# Nanobody design against CsoR

The target was the bacterial copper-sensing transcriptional repressor CsoR.

Target sequence: MVEPYKSKLLTNIKKTKWLLETITKMIENERYCMDIAQQINAAEWFLKSSSNLILKSHLNSCAAHKLTSDNNKEKEEFIEELVKVFHISK

Starting nanobody, numbered sequentially rather than by an antibody scheme: QVQLVESGGGLVQAGGSLRLSCAASGFSLDDYDVAWFRRAPGKEREFVAAIEGDEGSRFYTDSVKGRFTISRDHAKNTVSLQMNSLRPEDTAVYYCATLDVDDLDEYWGQGTRVTVSA

This is the structural model for those sequences.
Amino acid sequence: MVEPYKSKLLTNIKKTKWLLETITKMIENERYCMDIAQQINAAEWFLKSSSNLILKSHLNSCAAHKLTSDNNKEKEEFIEELVKVFHISK
Amino acid sequence: QVQLVESGGGLVQAGGSLRLSCAASGFSLDDYDVAWFRRAPGKEREFVAAIEGDEGSRFYTDSVKGRFTISRDHAKNTVSLQMNSLRPEDTAVYYCATLDVDDLDEYWGQGTRVTVSA
């Protein structure tokens, strides 16, 4: 990965770990289940944000070369990889 | 390590509004992800809302969605939390933090107290 996306991703993972730790404490303390669920939803948002950072890093490095390639087969194979990995297709 | 100062808390009746502020000095918030957390007495700090740096997305927990708005003011170097339609369940000390720190538990400031009376 390339900067600034690598550093931002590492930080985002650290905050996700903190939030998962908090969720564990809430479960152990028998907090209301909907409160726990809302914190789980926040953790999901952090993880989706992490995937977006990986995509941004890829598009600003290796992907830019492949997307501007004169080789249509190489370009299409790369586009299919993006669609598959980032769950863009149905 | 970056330091943030919370302000704008107070006592308000249910249905009222408050605007919290999160200010930085000595560095720019523009590139930082900023989040608001809250802690009711005897409970864990819990996530409330976040705004990503550089025109990034915003996130709200379901209990505050539609009532709270997080925003960034580049000129003032602040992040704000506009809290409308306040409920007694929103009573807590509110904290802001950048999400670019190694250990959030060492980073918590004094917070700003919000009390919502029935």

All structures were predicted, and every binding outcome was computed from their interfaces rather than measured.

Step 1. S57D/L99P underperformed the starting design in silico. In the binder, Ser57 of CDR2 had grazed target Trp45, and Leu99 of CDR3 had rested against target Lys15 and Phe46. The variant could not be placed reliably, so its contacts offered no explanation.

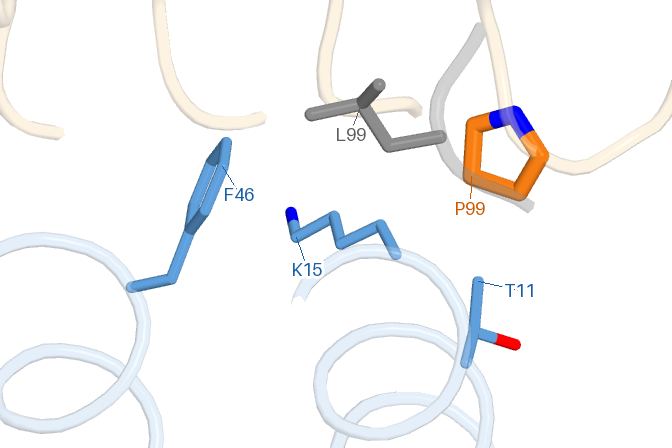
L99P overlaid on the earlier pose near target Thr11, Lys15 and Phe46, with the old side chain gray, the new one orange and target residues blue. Throughout, dashed lines are the polar contacts of just the one model drawn; some don't hold up in repeat predictions, and the text doesn't count them.

Step 2. F59I/D102S was predicted to destabilize the starting complex. The edits removed a CDR2 ring lying against target Asn41, Ala42 and Trp45, and a CDR3 carboxylate paired with target Lys14. Either loss could have mattered, but no dependable pose emerged.

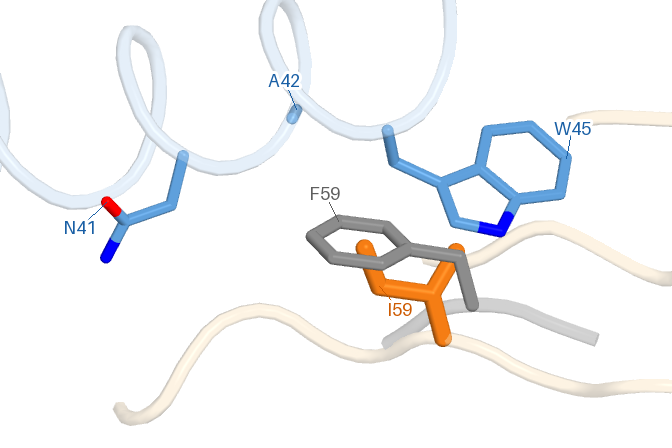
F59I beside target Asn41, Ala42 and Trp45.

Step 3. A50D/E106D outperformed the start in silico and became the running best. In CDR2, Ala50 had touched target Trp45; Asp50 instead formed a salt bridge with target Lys15 and met Phe46. Binder Asp33 also reached that lysine. Position 106 made no steady contact before or after, so the new charge pair seemed the likelier cause, although neither edit was tested alone.

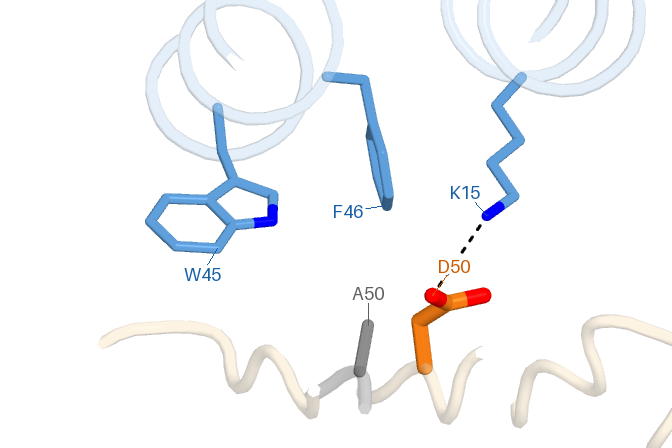
A50D with target Lys15, Trp45 and Phe46.

Step 4. L99V/D105R was predicted to stabilize the complex, and both edits were carried forward. Binder Leu99 had contacted target Lys15, whereas Val99 lay against Thr11, Lys14 and Trp18 along the same helix. Binder position 105 went from marginal contact to none that persisted. Binder Ala97 gained target Trp18 while binder Asp102 lost its salt bridge, suggesting that CDR3 had resettled.

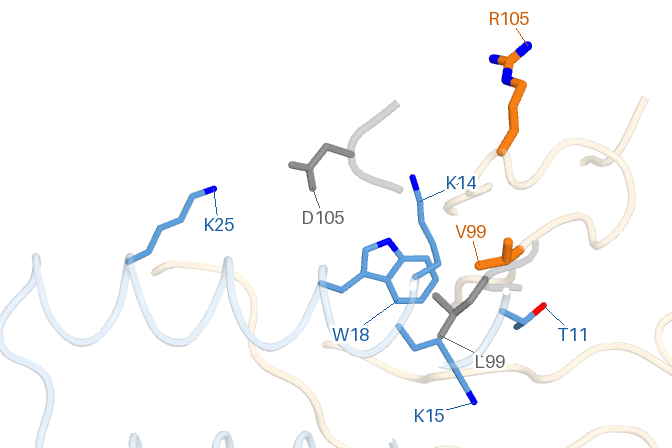
L99V/D105R with target Thr11, Lys14, Lys15, Trp18 and Lys25.

Step 5. A35W/F59E greatly underperformed the running best in silico. Trp35 in CDR1 made a new contact with target Lys15. Binder Glu59 hydrogen-bonded to target Trp45 but lacked the phenylalanine's contact with Ala42. Crowding near the lysine or placing charge on a nonpolar patch could have been responsible.

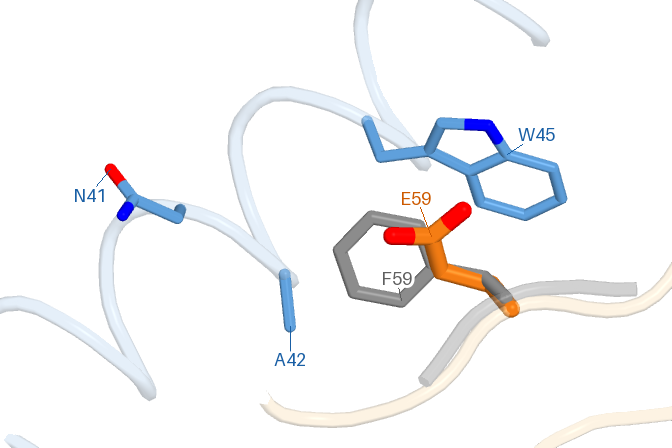
F59E beside target Asn41, Ala42 and Trp45.

Step 6. E52D/V99F/D106E was predicted to destabilize the complex. Binder Asp106 had by now been packing against target Lys14 and Trp18 and hydrogen-bonding to the indole; the longer glutamate only skimmed both, a plausible cost. Binder Phe99 exchanged target Thr11 for Lys15, and binder position 52 had little contact to lose.

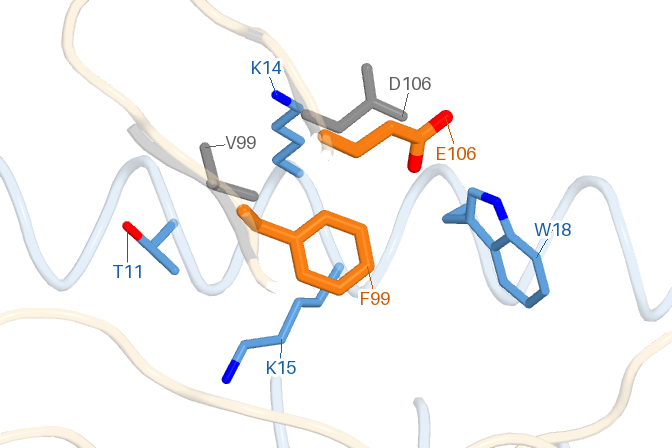
V99F/D106E with target Thr11, Lys14, Lys15 and Trp18.

Step 7. With D50W/L104E, the design underperformed by a wide margin in silico. Binder Trp50 touched target Lys15, Trp45 and Phe46 but could not replace the aspartate's salt bridge. Binder Glu104 gave up the leucine's contact with target Leu10. Broader aromatic packing apparently did not make up for these losses.

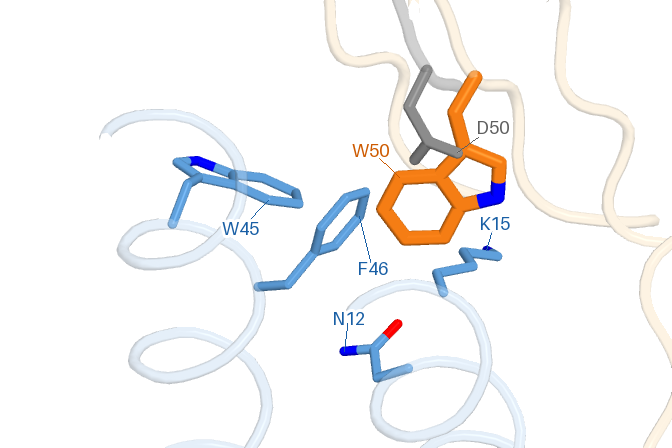
D50W among target Asn12, Lys15, Trp45 and Phe46.

Step 8. D50W/D54Q/D106L was predicted to destabilize the complex severely. Three binder carboxylates disappeared: Asp50 had paired with target Lys15, Asp54 had brushed target Lys8, and Asp106 had hydrogen-bonded to target Trp18. The pose was uncertain, but losing acids opposite a lysine-rich helix was a reasonable suspect.

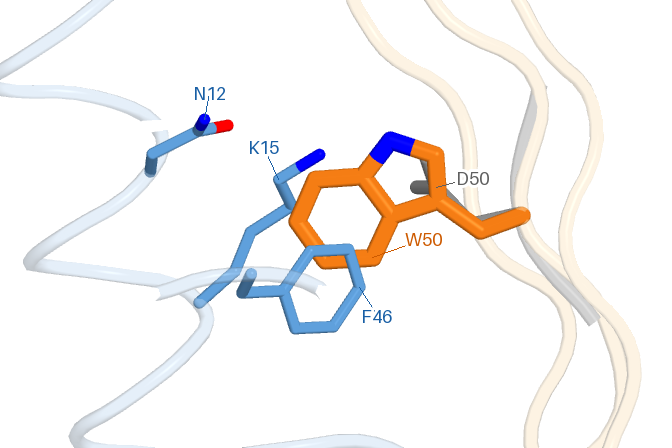
D50W overlaid on the earlier pose near target Asn12, Lys15 and Phe46.

Step 9. S28T/V99F/L104D outperformed the running best in silico and replaced it. Binder Phe99 kept the valine's target partners, Thr11, Lys14 and Trp18, perhaps covering them more fully. Neither Thr28 nor Asp104 of the binder held a steady contact, but its Val101 now reached target Ser7 and Leu10. V99F had also appeared in step 6, so its companion edits evidently mattered.

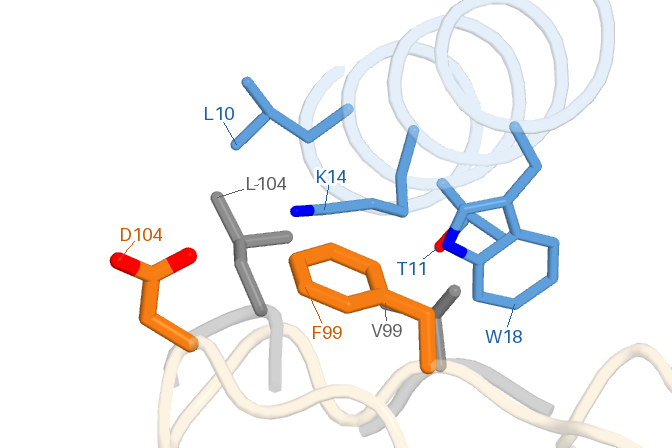
V99F/L104D with target Leu10, Thr11, Lys14 and Trp18.

Step 10. D50A/D106E, which reversed step 3, was predicted to destabilize the complex strongly. Binder Ala50 lost the salt bridge to target Lys15. Binder Glu106 lost both the aspartate's salt bridge to target Lys14 and its hydrogen bond to Trp18. Since glutamate kept the charge, side-chain length seemed important there.

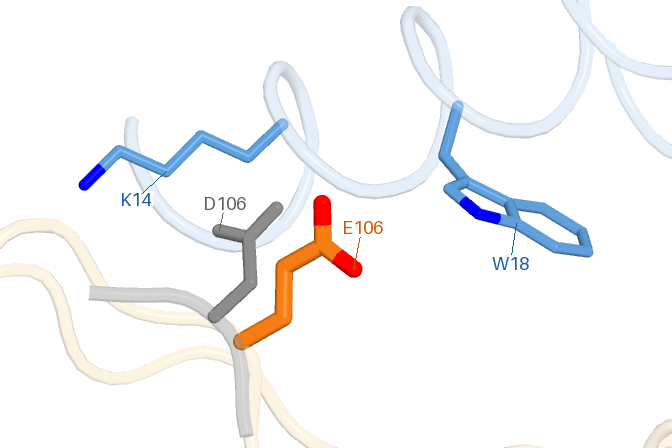
D106E beside target Lys14 and Trp18.

Step 11. In silico, D50A/F99V/D104E underperformed heavily. Binder Ala50 again could not pair with target Lys15, and binder Val99 fell short of target Trp18. Binder Glu104 gained packing and a backbone hydrogen bond with target Lys14, apparently too little compensation.

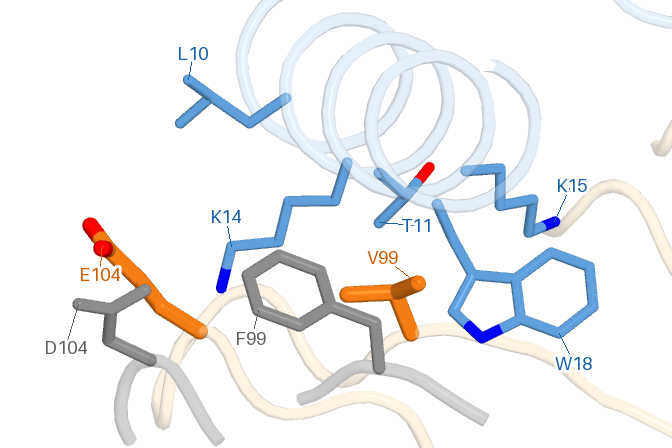
F99V/D104E with target Leu10, Thr11, Lys14, Lys15 and Trp18.

Step 12. D33G/F59I was predicted to destabilize the complex greatly. Asp33 in CDR1 had touched target Thr11 and supplied a second salt bridge to Lys15; glycine did neither. Binder Ile59 kept target Trp45 but traded Ala42 for Phe46. The costs of the two edits could not be separated.

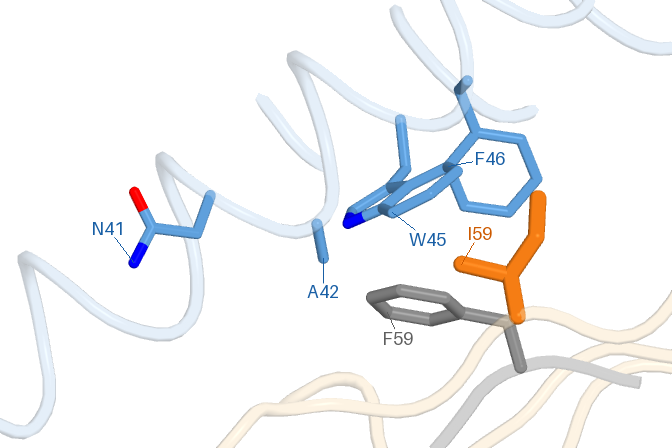
F59I with target Asn41, Ala42, Trp45 and Phe46.

Step 13. The D50I/F99D/V101H variant underperformed sharply in silico. Binder Ile50 lay against target Trp45 and Phe46, while binder Asp99 took up a salt bridge to target Lys15 and abandoned Lys14 and Trp18. Binder His101 met target Lys8 and Thr11 instead of Ser7 and Leu10. Relocating the acid thus came at the expense of aromatic packing, probably a poor exchange.

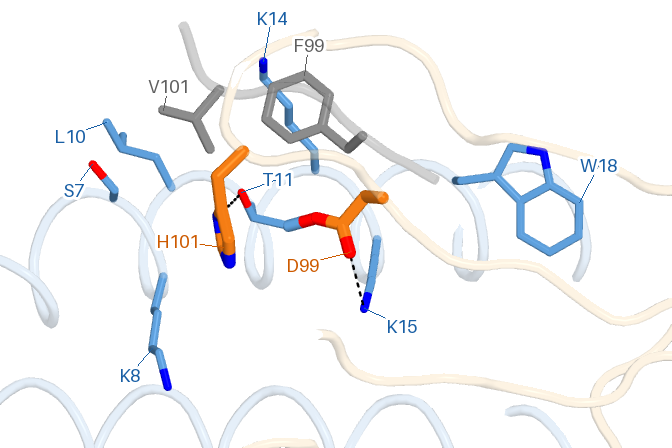
F99D/V101H with target Ser7, Lys8, Leu10, Thr11, Lys14, Lys15 and Trp18.

Step 14. D54N/D106N was predicted to destabilize the complex by a large margin. Binder Asn54 lost the salt bridge to target Lys8. Binder Asn106 hydrogen-bonded to target Lys14 but lost the charge pairing and the hold on Trp18. Because the amides nearly preserved shape, the result pointed to a need for carboxylate at one or both positions.

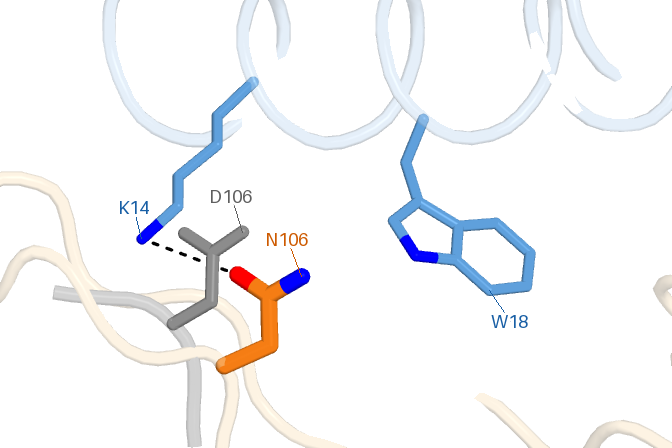
D106N beside target Lys14 and Trp18.

Step 15. D33F/D50K greatly underperformed in silico. Both binder acids that had paired with target Lys15 were removed, and one became a positive charge. Repulsion was plausible, although the model gave no trustworthy placement to confirm it.

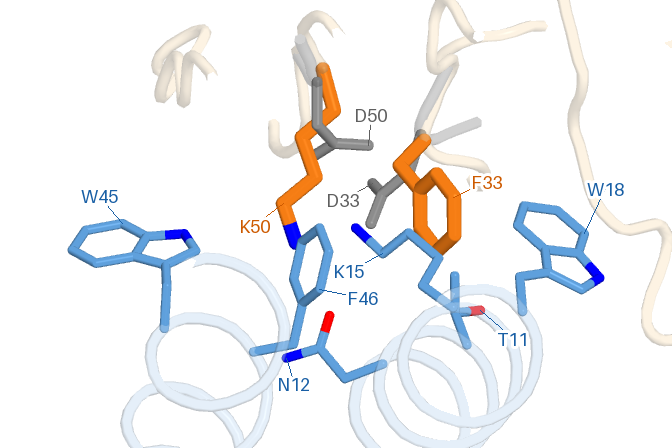
D33F/D50K overlaid on the earlier pose near target Thr11, Asn12, Lys15, Trp18, Trp45 and Phe46.

Step 16. D50A/F99P was predicted to destabilize the complex severely. Binder Ala50 only grazed target Phe46, with no salt bridge. Binder Pro99 touched target Thr11 and Lys15 but not Lys14 or Trp18, and its ring may also have constrained CDR3.

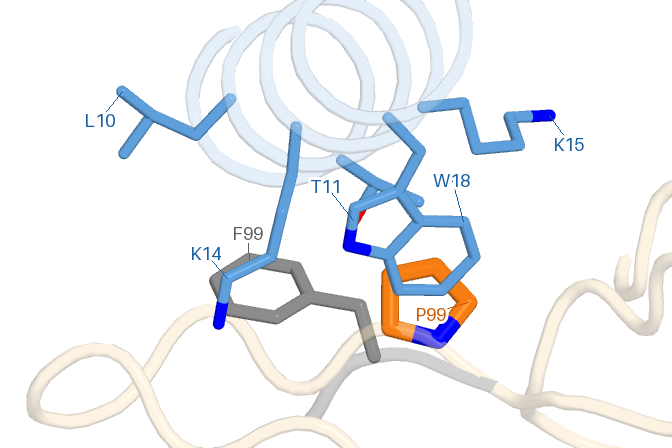
F99P among target Leu10, Thr11, Lys14, Lys15 and Trp18.

Step 17. With D50A/G53D, the design underperformed heavily in silico. Asp53 in CDR2 formed a salt bridge to target Lys8 where glycine had made no lasting contact, while binder Ala50 let go of target Lys15 and Phe46. An acid facing a different lysine did not appear to substitute for binder Asp50.

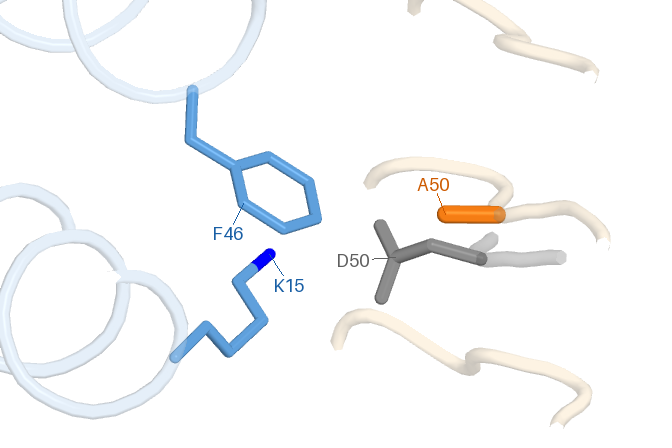
D50A beside target Lys15 and Phe46.

Step 18. F99Y/D106Y was predicted to destabilize the complex. Binder Tyr99 exchanged target Trp18 for Lys15. Binder Tyr106 still touched target Trp18 but lacked the aspartate's hydrogen bond and salt bridge. Binder Asp104 picked up the pairing with target Lys14, while binder Asp33 lost packing against the same helix.

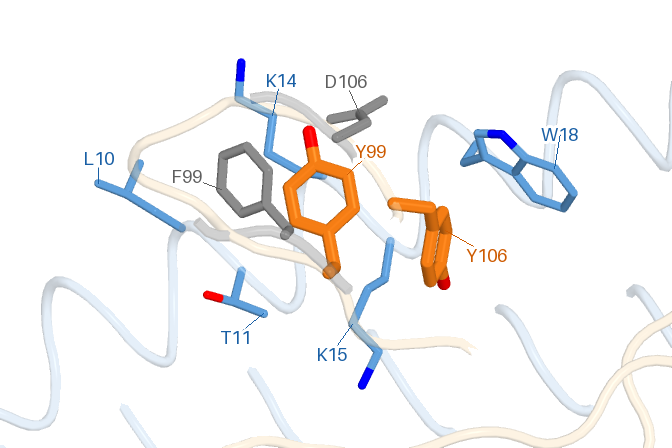
F99Y/D106Y with target Leu10, Thr11, Lys14, Lys15 and Trp18.

Step 19. D33W/F59K/D106Y underperformed by a wide margin in silico. Binder Trp33 touched target Lys15 without balancing its charge, and binder Lys59 lost target Ala42. Binder Tyr106 hydrogen-bonded to the target backbone at Lys14 and Lys15. The binder's Glu52 and Asp104 formed replacement salt bridges, which seemingly did not offset the losses.

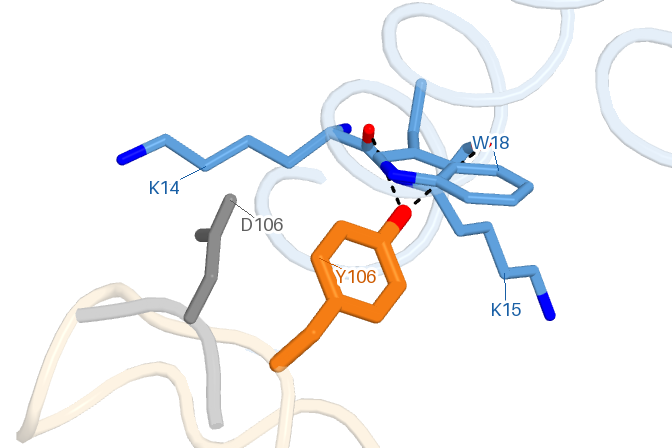
D106Y beside target Lys14, Lys15 and Trp18.

The overall best was the design from step 9, which far outperformed the start in silico and had a confidently predicted interface. It carried S28T/A50D/L99F/L104D/D105R/E106D.

Final sequence: QVQLVESGGGLVQAGGSLRLSCAASGFTLDDYDVAWFRRAPGKEREFVADIEGDEGSRFYTDSVKGRFTISRDHAKNTVSLQMNSLRPEDTAVYYCATFDVDDDRDYWGQGTRVTVSA

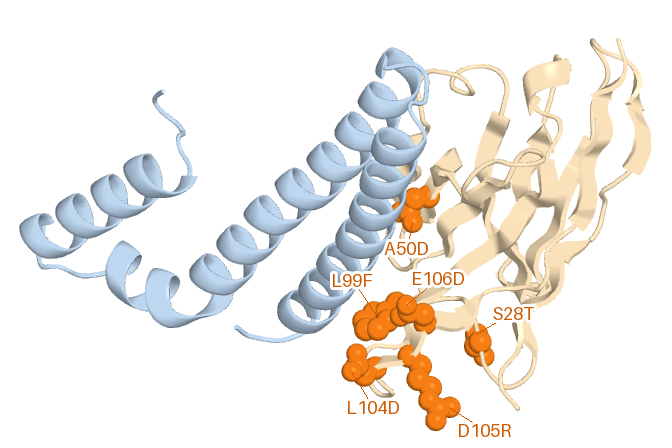
The whole final complex, with the target pale blue, the binder pale orange and side chains that differ from the start as orange spheres.

Against CsoR, the predictions favored short acids facing the lysine-rich helix: binder Asp33 and Asp50 at target Lys15, binder Asp54 at target Lys8, and binder Asp106 at target Lys14 and Trp18. They also favored nonpolar packing, with binder Phe99 across target Thr11, Lys14 and Trp18, binder Val101 at target Ser7 and Leu10, and binder Phe59 on target Ala42 and Trp45.

The unedited framework carried much of the remaining interface. Its Phe37 and Trp108 met target Trp18, its Phe47 met target Leu19, Ala42 and Phe46, and its Glu44 and Glu46 paired with target Arg31.

Because edits always came in groups, preferences at single positions remained inferences. The predictions disfavored designs that replaced binder Asp33 or Asp50, lengthened or neutralized Asp106, removed the ring at 59, or put proline or aspartate at 99, even when new contacts formed elsewhere.